Target, an ATPase from Bacteroidota: MSTQNFSYSFSTSKSPEEVYEILINPKNWWIGLHNEIITGKSENVNDEFSFSAGNGAYNSVQKLEEIILNEKIIWEVIESNLTFLKETDEWTGTKISFGISKENDKTKITFTHDGLIPEFECYAGCTGAWSQYLENLDQKLNRQ

Starting minibinder, 66 residues: SLEEIRKIQDQFIESLENFIENNFGGDDDGGLSDEEKAQILRDATEFLFSMYSSAIQIELREMLQQ

In silico complex, binder last:
Amino acid sequence: MSTQNFSYSFSTSKSPEEVYEILINPKNWWIGLHNEIITGKSENVNDEFSFSAGNGAYNSVQKLEEIILNEKIIWEVIESNLTFLKETDEWTGTKISFGISKENDKTKITFTHDGLIPEFECYAGCTGAWSQYLENLDQKLNRQ
Amino acid sequence: SLEEIRKIQDQFIESLENFIENNFGGDDDGGLSDEEKAQILRDATEFLFSMYSSAIQIELREMLQQ
């Protein structure tokens, strides 16, 4: 069975250290489009933060599962309530991650939502929303 | 493709039906009036719509205007 996780990549002239410091705090990138409310912490492994969008239509709780300084950030979705779905907890158990690496003179950022596959009820909407957030992040990191 | 867009339109409608069931389908609706429910549904519809790509939003907008 072929499984394709959602993934999105882009590059920036900012250093891996600068990128990491921005990405580790979801308030820097997971906001500004859908009336989001983010509460909690995302600094140390096992920290938890809550995400809400669409006036409570989308809700999730993420736990910081793994970090490698300036290289990798992985959150596990430990709770979800996606109220447009028949299976409202569809995101639970999936993982949201950033990979940060040098590629030539630039820093490459790869976002992956491990478990978000085309068979999910939310796939078209969720990948659309991810693309919106990531395009905005791309612009933010490349603005002079 | 036209077939992919039609599938997404069907999923959009189903998503709104699920929202209604999940938020208004129980015995306890929190005492909301019909107007309050309608406003919540309008806000949820606008949010769901906004999640899609621009090309898909155009197709969904045409469907909603029918």

The site on the target includes a loop carrying Thr83, Phe84, Leu85 and Lys86, a patch formed by His34, Ala53, Gly54, Asn55, Ala57 and Tyr58, and a helical stretch from Ala124 to Glu135. The binder's helix 1 lies against the Phe84 loop, and its helix 2 reaches all three regions. All structures and binding effects here come from computational prediction, not from experiments.

Each trial is compared with the reference, the best design up to that point. Replacements always refer to binder residues.

Trial 1 makes I8F and L16Y in helix 1. Ile8 has no stable target contact, and Leu16 only grazes the target's Phe84. The pair is predicted to weaken binding. Neither new ring finds a steady partner, and the binder's Ser50 loses its hydrogen bonds to the target's His34 and Gln132. The added bulk may shift how the helices sit.

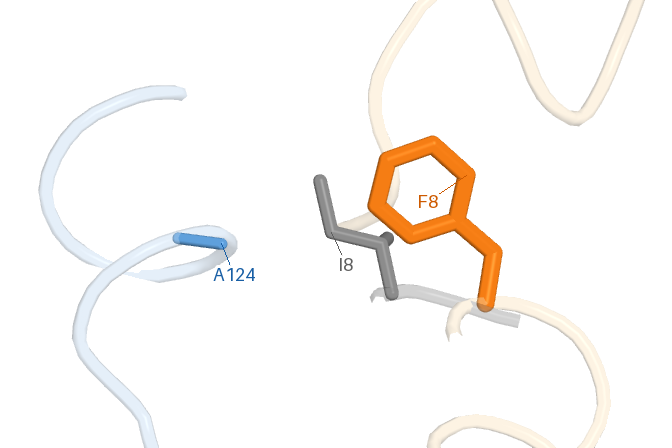
I8F beside the target's Ala124, with the old side chain gray, the new one orange and target residues blue. The close-ups each come from a single predicted structure, whose polar contacts are dashed; some don't hold up in repeat predictions, and the text doesn't count them.

Trial 2 combines N18W, M51N and Y52Q. Asn18 hydrogen-bonds to the backbone of the target's Phe84, Met51 packs against its Gly125, Cys126 and Ala129, and Tyr52 rests on its Ala124 and Gly125. The modelled interface deteriorates sharply, leaving no reliable pose. Making both helix 2 side chains smaller and polar plausibly removes hydrophobic packing, though the tryptophan could also be responsible.

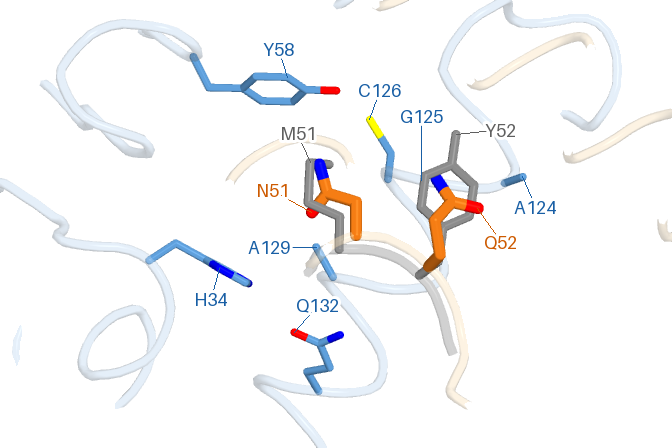
M51N and Y52Q overlaid on the earlier pose, near the target's Ala124, Gly125, Cys126 and Ala129.

Trial 3 introduces N18Y and L48Y. Asn18 touches the target's Phe84, Leu85 and Lys86, while Leu48 leans on Phe84. The variant is predicted to bind more weakly. Tyr48 keeps that contact, but Tyr18 packs only on Leu85 and Lys86, without the asparagine's hydrogen bond. The binder's Ser15 now bonds to the Phe84 backbone instead, apparently without compensating.

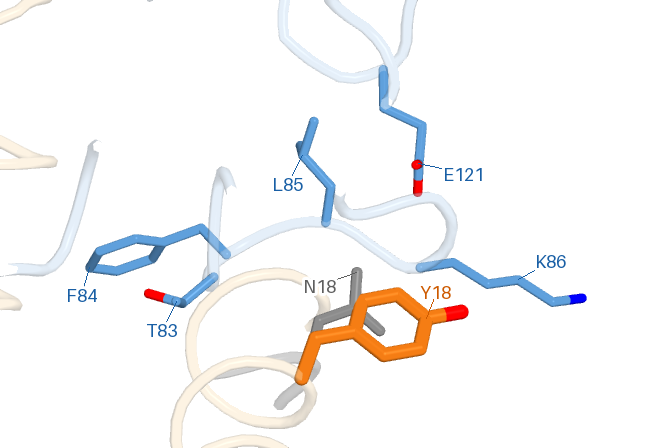
N18Y against the target's Phe84, Leu85 and Lys86.

Trial 4 pairs I8Y with N23E. Ile8 has no regular partner, and Asn23 just brushes the target's Thr83. Together they are predicted to destabilize the complex, and its pose becomes uncertain. The old contacts are too sparse to explain why.

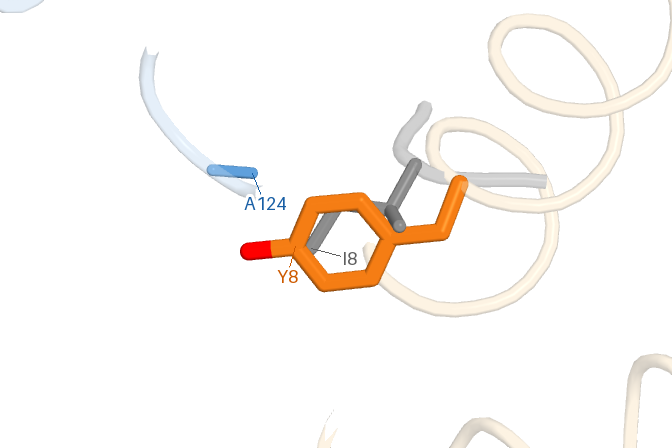
I8Y near the target's Ala124.

In trial 5 the replacements are Q11Y and M51R. Gln11 makes no lasting contact, whereas Met51 sits on the target's Gly125, Cys126 and Ala129. This is predicted to diminish binding greatly, and no dependable pose emerges. Arginine is the likelier cause, since burying a charge against small, mostly nonpolar residues is costly.

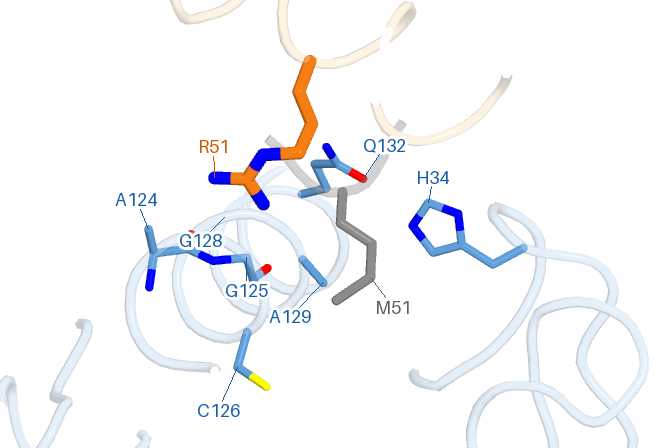
M51R superimposed on the earlier pose, by the target's Gly125, Cys126 and Ala129.

Trial 6 tests F19M and L48M. Both original residues pack on the target's Phe84, and Phe19 also meets its Thr83. The modelled interface deteriorates severely, with no clear placement of the binder. Methionine is still hydrophobic, so shape probably matters: flexible chains may hold Phe84 less well than a ring and a branched side chain.

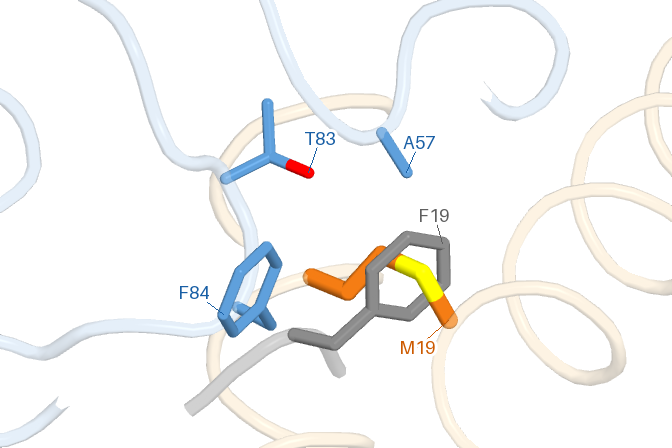
F19M with the target's Ala57, Thr83 and Phe84.

Trial 7 brings S15A in helix 1 and A44L in helix 2, where both old residues contact the target's Phe84. The combination is predicted to strengthen binding and becomes the reference. Ala15 stays on Phe84, while Leu44 only skims the target's Ala57. Hydrogen bonds form from the binder's Asn18, Ser50 and Ser54 to the target's Glu121, Gln132 and Gly128 backbone, respectively. Alanine favors helices and suits a nonpolar neighbor, which may help, but neither replacement is tested alone.

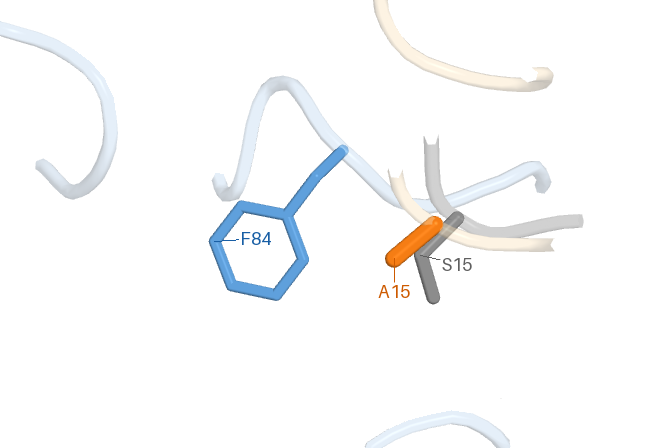
S15A next to the target's Phe84.

Trial 8 makes Q11I and I58N. In the new reference, Gln11 lightly touches the target's Ala124, and Ile58 grazes its Thr127, Gly128 and Ser131. Binding is predicted to weaken. Asn58 gains a hydrogen bond to Ser131, but Ile11 hardly reaches the target's Glu121, and the binder's Ile8 stops packing on Ala124. An exposed hydrogen bond competes with water and may be worth little.

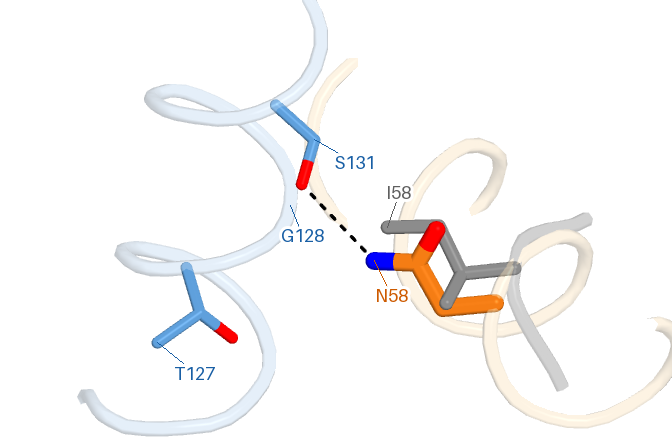
I58N facing the target's Thr127, Gly128 and Ser131.

Trial 9 applies L48V and M51L. Both old side chains now touch the target's Phe84, with Met51 also spanning its Gly125, Cys126 and Ala129. The variant is predicted to bind far more weakly. Val48 retains Phe84, but Leu51 reaches only Phe84 and Gly125, and the hydrogen bonds from the binder's Ser50 and Ser54 disappear. Methionine's long, unbranched chain seems to fit where leucine cannot.

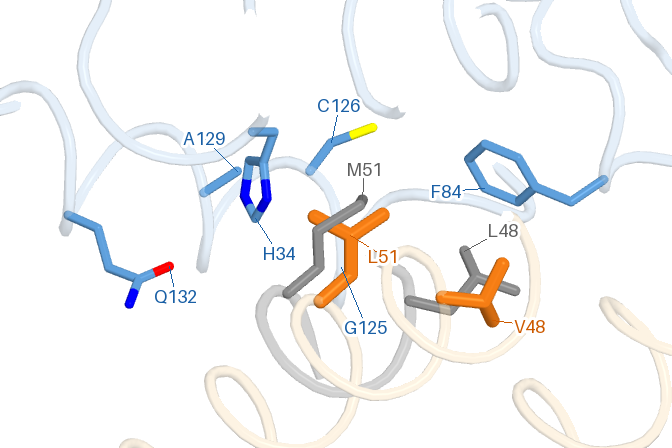
M51L and L48V among the target's Phe84, Gly125, Cys126 and Ala129.

Trial 10 combines N18D and L44P. Asn18 packs on the target's Phe84 and Leu85 and hydrogen-bonds to its Glu121, while Leu44 barely meets its Ala57. The pair is predicted to destabilize the complex strongly, and the pose is unresolved. Aspartate could repel Glu121, and proline could distort helix 2.

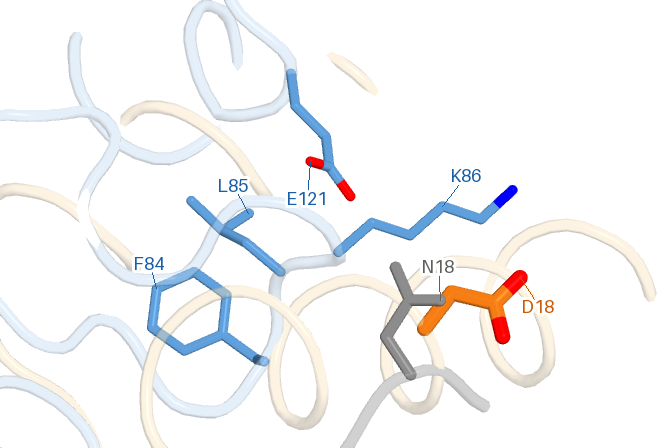
N18D placed on the earlier pose, with the target's Phe84, Leu85, Lys86 and Glu121.

For trial 11 the replacements are A15P, D43T and M51P. Ala15 rests on the target's Phe84, Asp43 hydrogen-bonds to its Asn55, and Met51 bridges Phe84 and the target helix. Predicted binding diminishes drastically, with no trustworthy pose. Proline lacks the backbone NH that a helix needs, so one in each helix probably disrupts the binder itself.

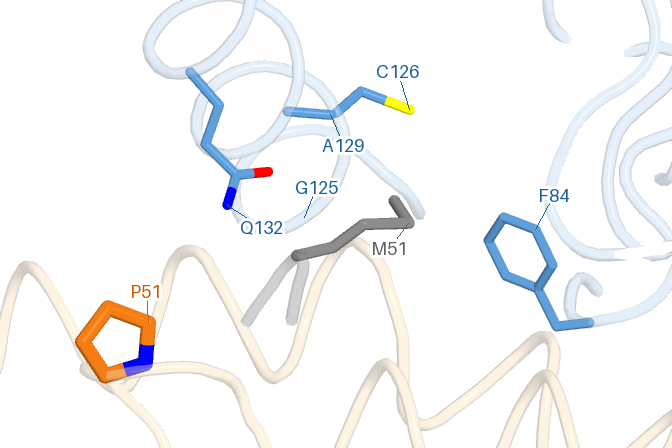
M51P overlaid on the earlier pose, beside the target's Phe84, Gly125, Cys126 and Ala129.

Trial 12 pairs F19Y with L44A, which restores the starting alanine. Phe19 packs on the target's Thr83 and Phe84, and Leu44 has only its faint contact with Ala57. The modelled interface improves, making this the reference. Tyr19 lies on the target's Ala57 and Phe84, Ala44 brushes its Gly54 and Ala57, and the binder's Asn23 gains a hydrogen bond to Thr83. Tyrosine preserves the ring, and the smaller alanine may leave it room.

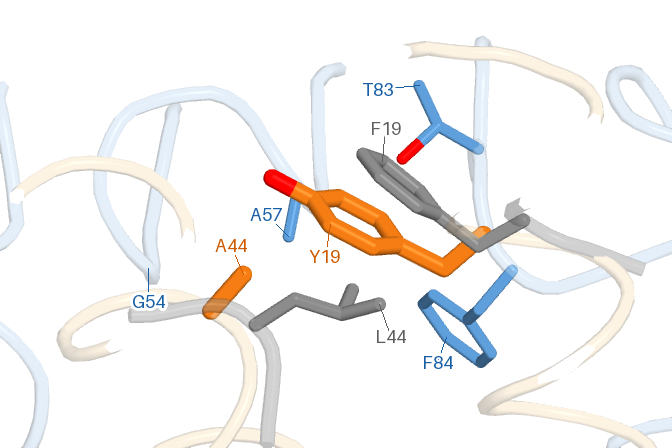
F19Y and L44A around the target's Gly54, Ala57, Thr83 and Phe84.

Trial 13 makes E4K, I40K and E59A. Glu4 and Glu59 have no steady contact, and Ile40 grazes the target's Asn55. These are predicted to boost binding, and all three carry forward in the reference. Lys40 packs on Asn55, while Lys4 and Ala59 stay off the interface. Lysine's long, polar-tipped chain may suit that edge, or the binder's reduced negative charge may help.

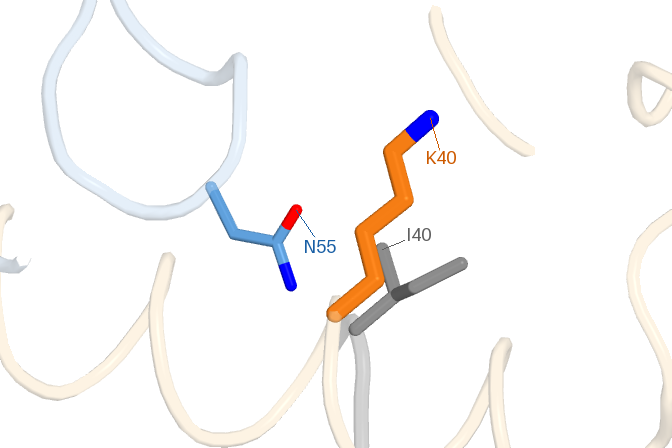
I40K alongside the target's Asn55.

Trial 14 tries I8L and D43E. Ile8 skims the target's Ala124, and Asp43 both packs on and hydrogen-bonds to its Asn55. Predicted binding is essentially unchanged, so the reference stays. Leu8 behaves like isoleucine, and Glu43 keeps Asn55 while adding a hydrogen bond to the target's Asn35. The longer chain's flexibility may offset that gain.

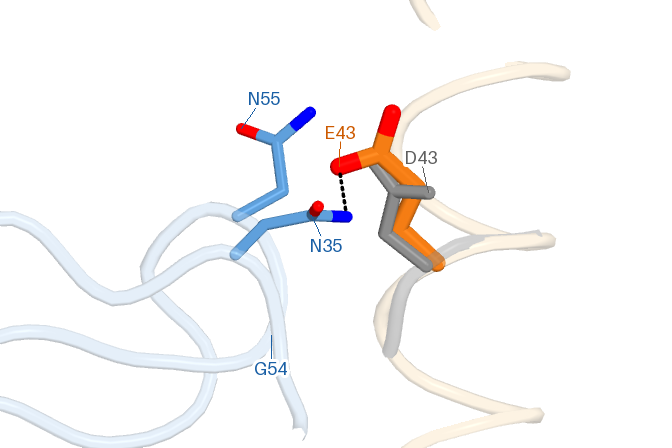
D43E with the target's Asn35, Gly54 and Asn55.

Trial 15 combines N18W and F47N. Asn18 again bonds to the backbone of the target's Phe84, and Phe47 covers its His34, Ala53, Gly54, Ala57 and Tyr58. The result is predicted to bind much more weakly and lacks a credible pose. Tryptophan may crowd the loop, while asparagine is probably too small and polar to replace Phe47.

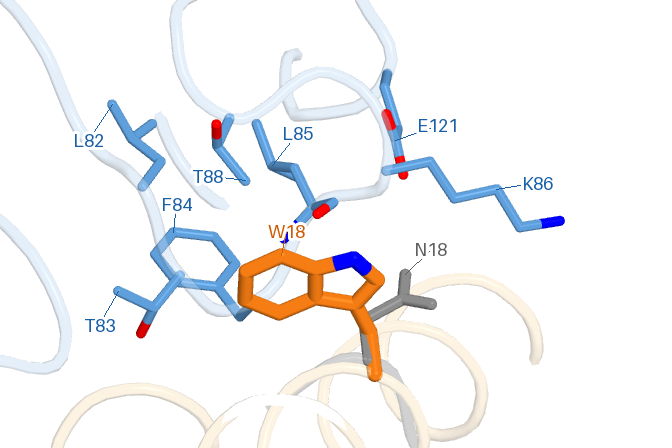
N18W laid over the earlier pose, near the target's Phe84, Leu85, Lys86 and Glu121.

In trial 16, F47H accompanies Y52E. Phe47 fills the target's patch between His34 and Tyr58, and Tyr52 lies on its Gly125. The modelled interface deteriorates. His47 hydrogen-bonds to His34 but packs only on His34 and Gly54, Glu52 has no stable contact, and the binder's Met51 loses the target's Ala129. The new bond apparently cannot repay the lost packing.

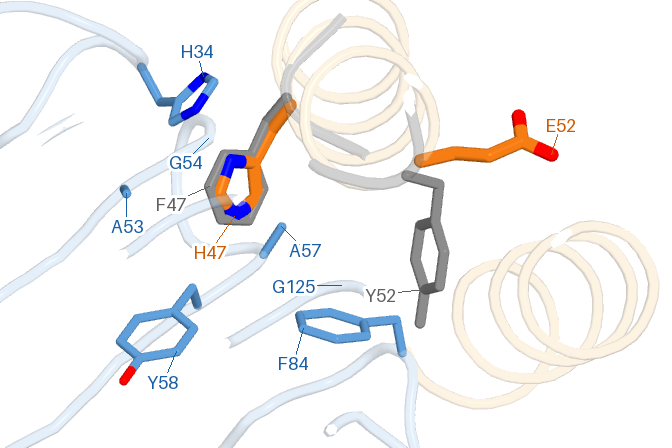
F47H and Y52E with the target's His34, Gly54, Ala57, Tyr58 and Gly125.

Trial 17 introduces A15V, K40Q and F47V, whose old residues pack on the target's Phe84, Asn55 and His34 patch, respectively. They are predicted to diminish binding. Val15 keeps Phe84, Gln40 only grazes the target's Gly54 and Asn55, and Val47 gives up its Ala53, Ala57 and Tyr58. The binder's Met51 again loses Ala129. As with histidine, position 47 appears underfilled.

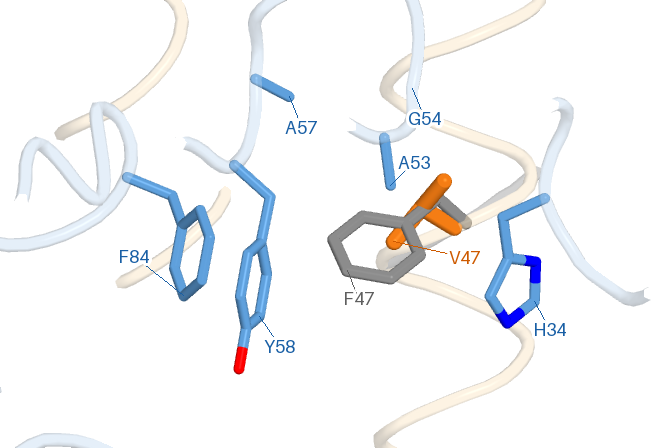
F47V facing the target's His34, Ala53, Gly54, Ala57 and Tyr58.

Trial 18 makes E14D and Y52Q. Glu14 forms a salt bridge with the target's Lys86, though it also sits near the like-charged Glu121, and Tyr52 covers the target's Gly125. The pair is predicted to destabilize the complex. Asp14 seems too short for the bridge, and Gln52 finds no steady partner. The binder's Met51 loses the target's Ala129, and its Arg61 loses a salt bridge to the target's Glu135.

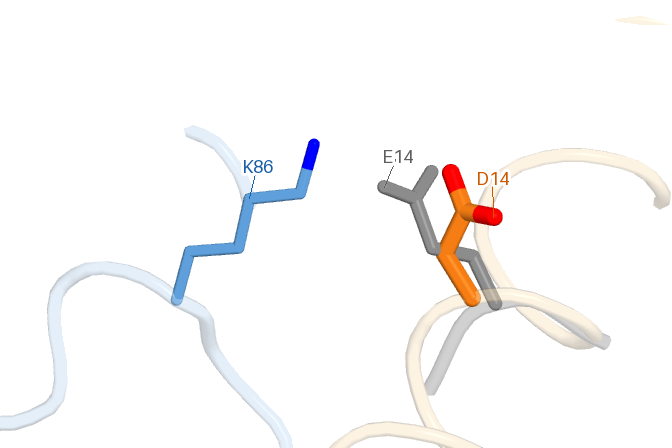
E14D near the target's Lys86.

Trial 19 tests A15N and Y52L, where Ala15 touches the target's Phe84 and Tyr52 its Gly125. This is predicted to weaken binding. Asn15 still meets Phe84, but Leu52 makes no lasting contact, and the binder's Met51 again leaves the target's Ala129. Glycine exposes flat backbone, which a ring probably covers better than leucine, glutamine or glutamate.

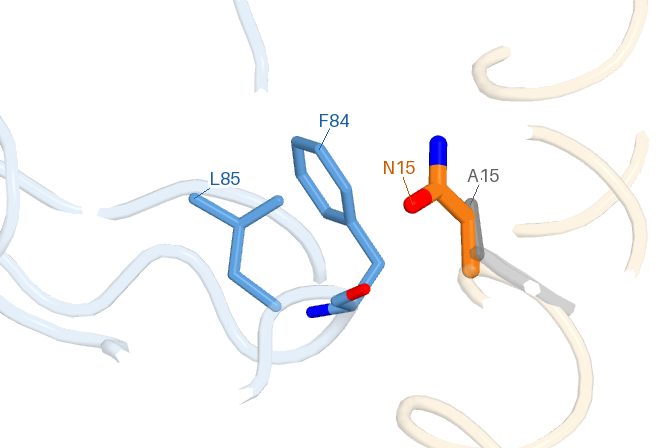
A15N beside the target's Phe84 and Leu85.

The best design overall comes from trial 13 and carries E4K, S15A, F19Y, I40K and E59A. It has a confidently modelled interface and is predicted to bind far more tightly than the start.

Final sequence: SLEKIRKIQDQFIEALENYIENNFGGDDDGGLSDEEKAQKLRDATEFLFSMYSSAIQIALREMLQQ

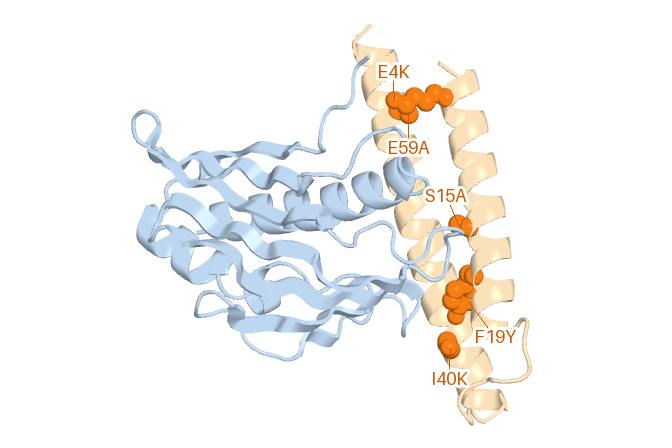
The whole final complex, with the target pale blue, the binder pale orange and side chains that differ from the start as orange spheres.

Because replacements always come in groups, preferences at single positions are inferences. The predictions favor a binder that surrounds the target's Phe84 with a small alanine at 15, an aromatic ring at 19, leucine at 48 and methionine at 51. That methionine also reaches the target's Gly125, Cys126 and Ala129. Phenylalanine at 47 suits the patch between the target's His34 and Tyr58, and tyrosine at 52 suits its Gly125.

Around this core, the favored design uses the binder's Asn18, Asn22 and Asn23 to hydrogen-bond to the Phe84 loop, and Ser50 and Ser54 to bond to the target helix. Lysine at 40 and either aspartate or glutamate at 43 meet the target's Asn55. The binder's Glu14 and Arg61 pair with the target's Lys86 and Glu135.

The predictions argue against prolines in the helices, aromatic bulk at 8 or 18, an acid at 18, and smaller or more polar side chains at 47, 51 and 52. They also discourage trading broad nonpolar packing for an isolated hydrogen bond.